The target was a winged helix-turn-helix transcriptional regulator from Streptomyces, or possibly one domain of it: MARIRLDEGDGATCGVAAAISVIDGKWKTTLLWMLESGPHRPGELRRKVRGISEKVLTQALREMERDGLVHRETHDVVPPKTVYSLTESGLALSLMLAPLSDWGHGHLDRLAEERAAS

The starting binder was a nanobody, numbered here sequentially along its chain: QVQLQESGGGLVQPGGSLRLSCAASGSISSANTLGWYRQAPGKQRELVAAIVSGSRTYYADSVKGRFTISRDNAKNTVYLQMNSLKPEDTAVYYCTARYSGFEPGYWGQGTQVTVSS

Predicted starting complex, target first:
């Protein structure tokens, strides 16, 4: 499957493709949902998102920060305390995913019904 | 299981105001997200306003400064105060509550708002 190229210069950038590009991967949508409830330290996120490694979590959060979805705040205490929260843009994207998730659940239900009927 | 019921919609002239209410059959104090969406005919449903984690608010750019979302936990009710209404605000308005990011949210049946001379 060909990857969508946002820099191809055909005079249009598809907004859906742009949105998908910032949540691409296994963990970013889950992290968005977790951060909707408020600021989290990386250790809290790691405990709530079962199966994510510290390395993968750190990389995902840095990518989300680069894409403007999360804000990283580090407090000058000993040991240093890092907290992540959603930016306004990240919050908007996370909230817009709710209807899409509802569609997805319905789609999975339809597929399960078709499989049971066969 | 939570049921949501919107009310307060209707016909209003441009520049007018309406307050929408969304009564919940269960506690809204534990909801992670309380929100209002709207859908005009032939258009996709769009996010209008939300309260997240009990206090953080979000507003779409098209409604900032005109709409205010609020909640009354004692009454299990979410409100949308809509001021300076424009014809572009004409839509069915839906209330939503989400208690977990891993489960589908709850939605009301919607209330019609029509802004017309």
């Amino acid at each position: 499957m060909a990857r969508i190229r946002l820099d191809e210069g055909d005079g249009a950038t598809c907004g859906v493709a742009a949105a998908i590009s910032v949540i691409d991967g296994k963990w970013k949508t889950t992290l968005l949902w977790m951060l909707e409830s408020g600021p989290h330290r990386p250790g809290e996120l790691r405990r709530k998102v079962r199966g994510i490694s510290e390395k993968v979590l750190t990389q995902a959060l840095r990518e989300m920060e680069r894409d403007g979805l999360v804000h990283r705040e580090t407090h000058d205490v000993v040991p240093p305390k890092t907290v992540y929260s959603l930016t306004e843009s990240g919050l908007a994207l996370s909230l817009m995913l709710a209807p899409l998730s509802d569609w997805g659940h319905g789609h999975l239900d339809r597929l399960a019904e078709e499989r049971a009927a066969s | 299981q939570v049921q949501l019921q919107e009310s307060g919609g209707g016909l209003v002239q441009p520049g007018g105001s309406l307050r929408l209410s969304c009564a919940a059959s269960g506690s809204i104090s534990s909801a992670n997200t309380l929100g209002w969406y709207r859908q005009a005919p032939g258009k996709q449903r769009e996010l209008v306003a939300a309260i997240v984690s009990g206090s953080r608010t979000y507003y779409a750019d098209s409604v900032k400064g005109r709409f205010t979302i609020s909640r009354d936990n004692a009454k299990n009710t979410v409100y949308l105060q809509m001021n300076s209404l424009k014809p572009e605000d004409t839509a069915v308005y839906y209330c939503t509550a989400r208690y977990s990011g891993f489960e589908p949210g709850y939605w009301g049946q919607g209330t019609q708002v029509t802004v017309s001379s």

The site was mostly helical, spanning the target's Thr30 to Gly38 and Leu86 to His105. At the start, CDR1 hydrogen-bonded to the target's Glu36, CDR2 and the framework covered its Leu91, Leu95 and Met96, and CDR3 reached its Thr30, Met34, Asp102 and His105. All structures and binding outcomes here were computed, and none was measured experimentally. Each design mutated the parent, the best binder up to that point, and was compared with it.

The first design changed Gly101 to Ile and Phe102 to Lys in CDR3, and predicted affinity rose. Gly101 had only grazed the target's Trp33, whereas Ile packed against it and made a backbone hydrogen bond to the target's His105. Lys102 gave up the phenylalanine's contacts with the target's Thr30 and Met34. Covering the tryptophan may have outweighed that loss, though neither mutation was tried alone. This design became the parent.

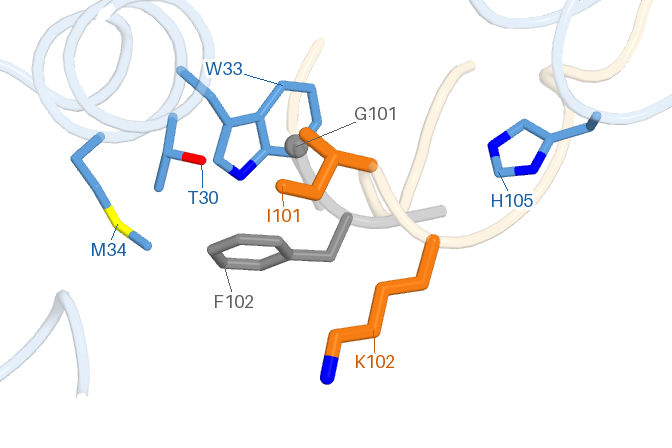
Gly101 to Ile and Phe102 to Lys by the target's Thr30, Trp33, Met34 and His105, with old side chains gray, new ones orange and target residues blue. Dashes in these pictures mark polar contacts in a single prediction; a bond that most other predictions lack is treated as absent in the text.

Asn32 to Phe in CDR1 was predicted to be harmful. Asn had packed on the target's Trp33 and hydrogen-bonded to its Glu36, while Phe only brushed them. A phenyl ring cannot donate that bond, which probably contributed.

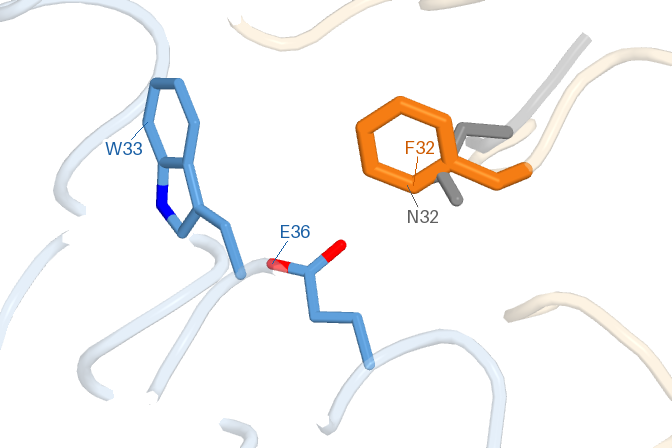
Asn32 to Phe beside the target's Trp33 and Glu36.

Arg98 to Met with Lys102 to Phe, both in CDR3, was computed to be unfavorable. Met kept the packing on the target's Trp33 and Ala98 but lost a hydrogen bond to that alanine's backbone and a salt bridge to the target's Asp102. Phe102, like Lys, hardly met the target, so the lost polar contacts seemed the likelier cause.

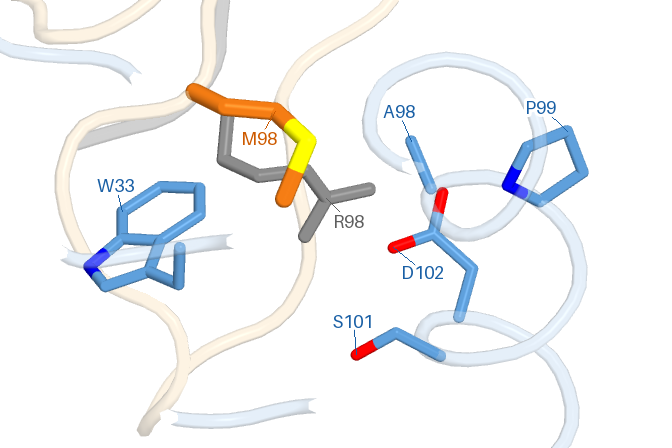
Arg98 to Met among the target's Trp33, Ala98, Pro99, Ser101 and Asp102.

With Ala50 to Tyr in CDR2 and Tyr99 to His in CDR3, predicted affinity fell sharply. The model found no reliable binding arrangement. Ala50 had sat against the target's Leu95, where a tyrosine may not have fitted, but His99 could also have been responsible.

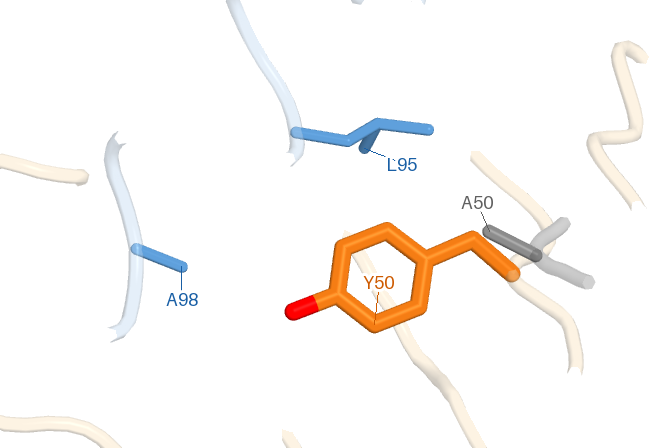
Ala50 to Tyr near the target's Leu95 and Ala98.

Pro104 to Leu in CDR3 lowered predicted affinity. Leu kept the proline's contact with the target's His105 and also reached its Asp102, so the contacts did not explain the drop. Proline's rigidity may have helped shape the loop.

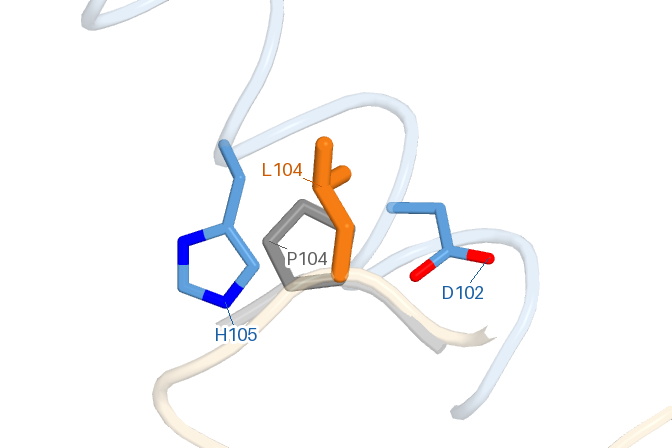
Pro104 to Leu beside the target's Asp102 and His105.

Asn32 to Gln in CDR1 with Ile101 to Phe in CDR3 was predicted to be helpful. The longer amide kept the hydrogen bond to the target's Glu36 and added one to the backbone of its Trp33. Phe101 extended the packing from that tryptophan to the target's Thr30 and Met34, a largely nonpolar patch suited to a ring. Either could have supplied the gain, and both were carried into the new parent.

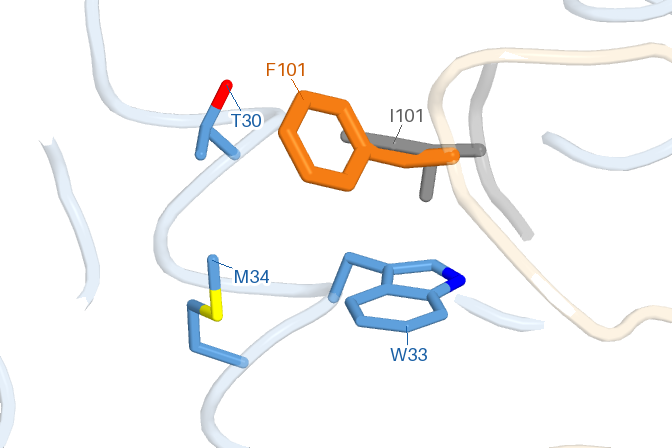
Ile101 to Phe by the target's Thr30, Trp33 and Met34.

Tyr99 to Asn with Glu103 to Asp in CDR3 was computed to be strongly unfavorable. Both original residues had made only glancing contacts. Asn99 made no lasting one, Asp103 grazed the target's Asp102 and His105, and the binder's Phe101 lost its backbone bond to that histidine. The loop may have shifted.

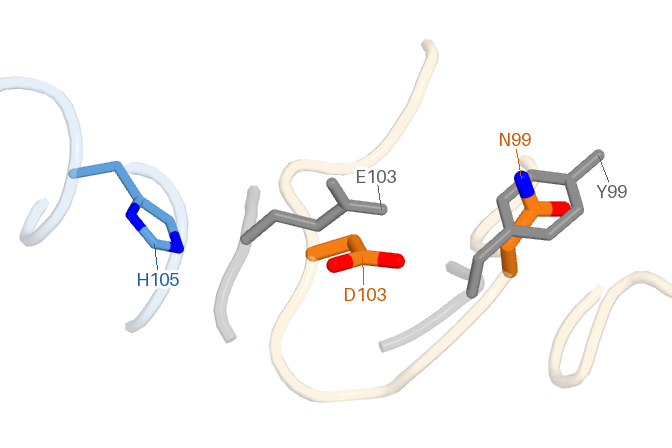
Glu103 to Asp and Tyr99 to Asn, with the target's His105.

Predicted affinity fell when Tyr99 alone was changed to Ala. The tyrosine had only skimmed the target's Trp33, yet without it the binder's Tyr37 lost its hydrogen bond to the backbone of the target's Leu95, and its Phe101 lost the bond to the target's His105. This suggested that Tyr99 supported the binder's own shape.

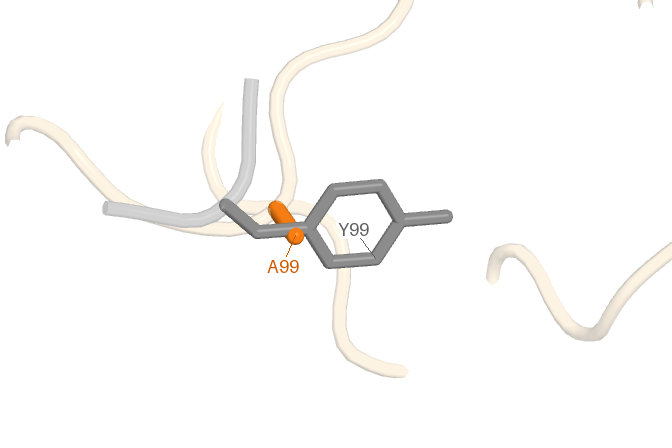
Tyr99 to Ala, with no target residue near enough to draw.

Thr33 to Glu in CDR1 was computed to be favorable. Thr had hydrogen-bonded to the target's Glu36, while the longer Glu packed against the target's Trp33, Glu36 and Leu95. The binder's Gly54 also gained a backbone bond to the target's Glu36, and its Tyr58 reached the target's Met96. The added contact apparently outweighed the close approach of like charges and some lost hydrogen bonds. This design became the parent.

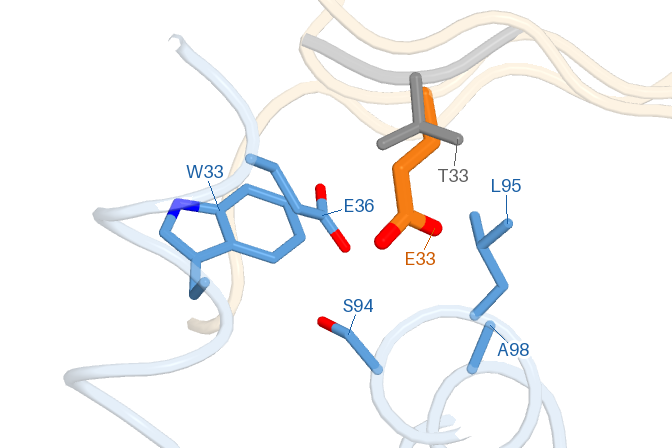
Thr33 to Glu among the target's Trp33, Glu36, Ser94, Leu95 and Ala98.

Val52 to Glu with Tyr58 to Arg in CDR2 was predicted to be very harmful. Val had rested on the target's Glu36 and Leu91, and Tyr on its Ala92, Leu95 and Met96. The binder moved to a different pose, with Glu52 pairing with the target's Lys48 and Arg58 with its Glu44. Charged side chains probably suited the original, largely hydrophobic surface poorly.

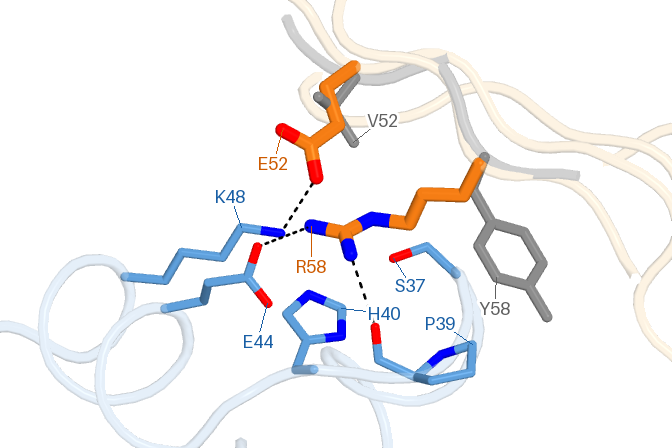
Tyr58 to Arg and Val52 to Glu by the target's Pro39, His40, Glu44 and Lys48, with the old binder overlaid on the new pose.

Tyr99 to Arg with Glu103 to Gly in CDR3 reduced predicted affinity. Arg99 had no stable target contact, and Gly103 lacked the backbone bond that Glu103 made to the target's His105 in this parent. The binder's Glu33 and Arg98 also came off the target's Trp33, consistent with a supporting role for Tyr99.

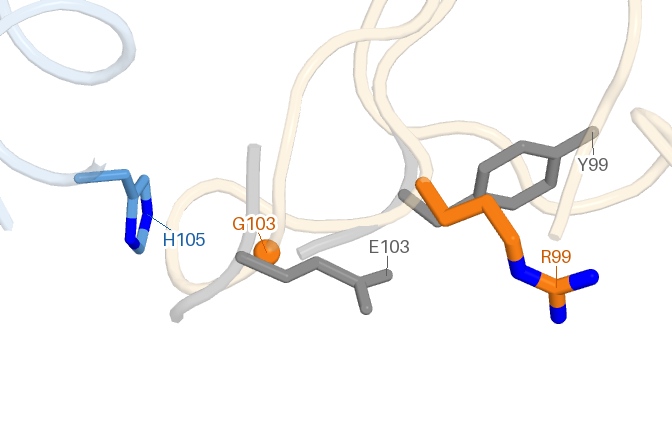
Glu103 to Gly and Tyr99 to Arg, with the target's His105.

Tyr58 to Glu in CDR2 brought a steep fall in predicted affinity. No pose could be assigned with confidence. The mutation replaced the ring covering the target's Ala92, Leu95 and Met96 with a carboxylate, which would be costly to bury there.

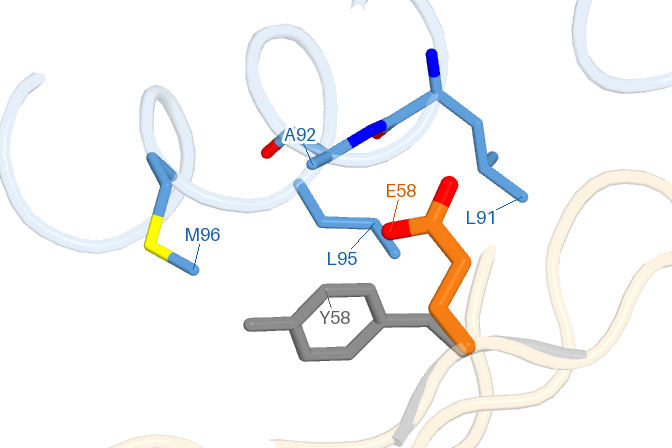
Tyr58 to Glu by the target's Leu91, Ala92, Leu95 and Met96, with the variant overlaid on the parent's pose.

Glu103 to Tyr with Gly105 to Lys in CDR3 was predicted to be severely harmful. The binder's placement became uncertain. The original residues had bonded through their backbones to the target's His105 and Asp102, respectively, and a side chain in place of glycine may have prevented that close approach.

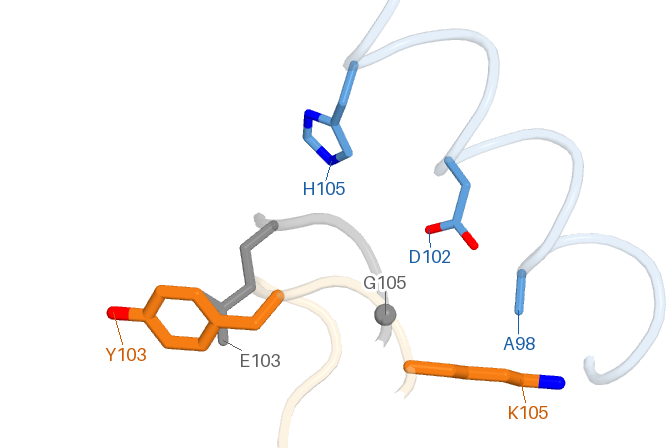
Gly105 to Lys and Glu103 to Tyr near the target's Ala98, Asp102 and His105.

Tyr58 to Phe in CDR2 with Pro104 to Gln in CDR3 cut predicted affinity greatly. Phe stayed on the target's hydrophobic patch but traded its Met96 for its Leu91, and the binder's Gly54 lost its backbone bond. Gln104 added a hydrogen bond to the backbone of the target's Asp102. These small changes did not readily account for so large a drop, though losing the proline had been unfavorable before.

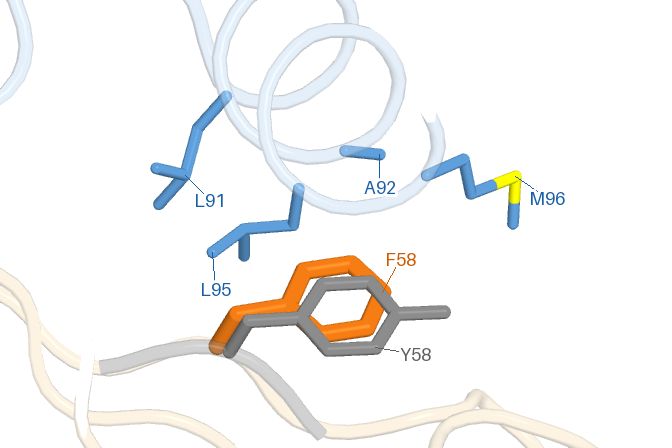
Tyr58 to Phe by the target's Leu91, Ala92, Leu95 and Met96.

Lys102 to Glu with Glu103 to Gly in CDR3 was predicted to be harmless, though no improvement. The backbone bond to the target's His105 passed from binder position 103 to 102, suggesting that neither original side chain was essential. The parent was kept.

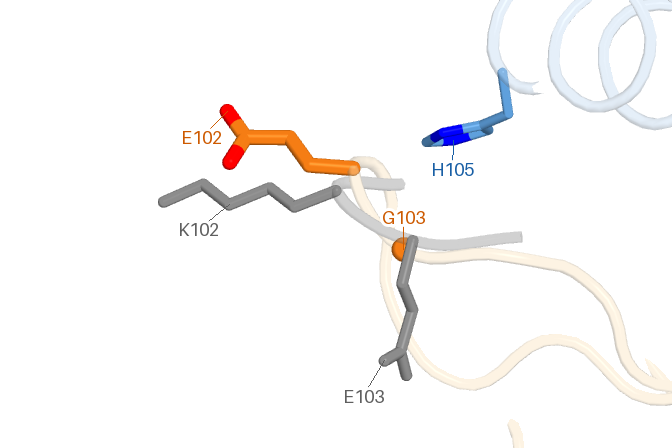
Glu103 to Gly and Lys102 to Glu beside the target's His105.

Tyr58 to Asn in CDR2 with Arg98 to Tyr in CDR3 was computed to be highly unfavorable. Asn retained only the target's Leu95 from the patch that Tyr58 had covered. Tyr98 hydrogen-bonded to the target's Asp102 but left its Trp33. Reduced packing at either position could have been responsible.

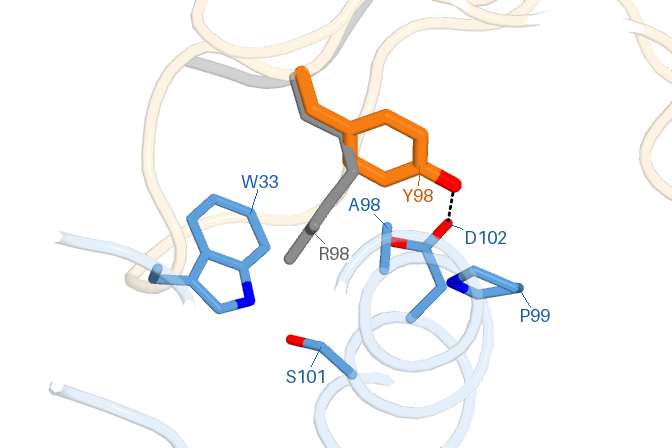
Arg98 to Tyr among the target's Trp33, Ala98, Pro99, Ser101 and Asp102.

The best design overall carried Asn32 to Gln, Thr33 to Glu, Gly101 to Phe and Phe102 to Lys. It had a confidently modelled interface and was predicted to bind far better than the start: QVQLQESGGGLVQPGGSLRLSCAASGSISSAQELGWYRQAPGKQRELVAAIVSGSRTYYADSVKGRFTISRDNAKNTVYLQMNSLKPEDTAVYYCTARYSFKEPGYWGQGTQVTVSS

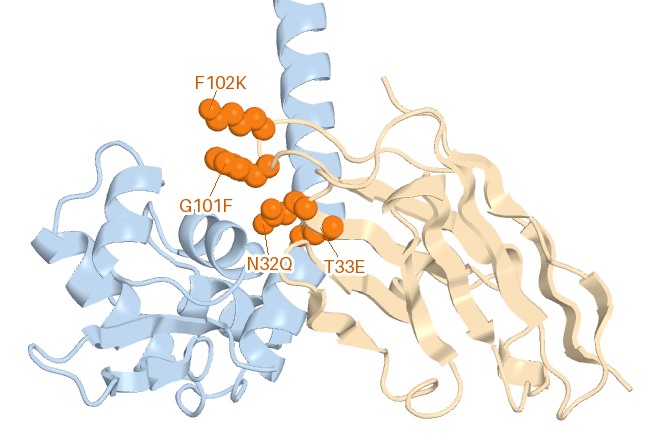
The final complex, with the target pale blue, the binder pale orange and side chains differing from the start as orange spheres.

The predictions favored a binder that surrounded the target's Trp33, using a hydrogen-bonding amide at position 32, the length of Glu at 33, Arg at 98 and a large hydrophobic side chain at 101. Over the target's Leu91 to Met96, they favored Tyr58 alongside compact, nonpolar Ala50 and Val52. Near the target's Asp102 and His105, CDR3 bonded largely through its backbone and fared best with Tyr99, Pro104 and Gly105 retained, while binder positions 102 and 103 tolerated some change. The changes to avoid were Phe at 32, charge against the leucine patch, and replacing Tyr58, Tyr99 or Pro104, although several of these were tested only in pairs.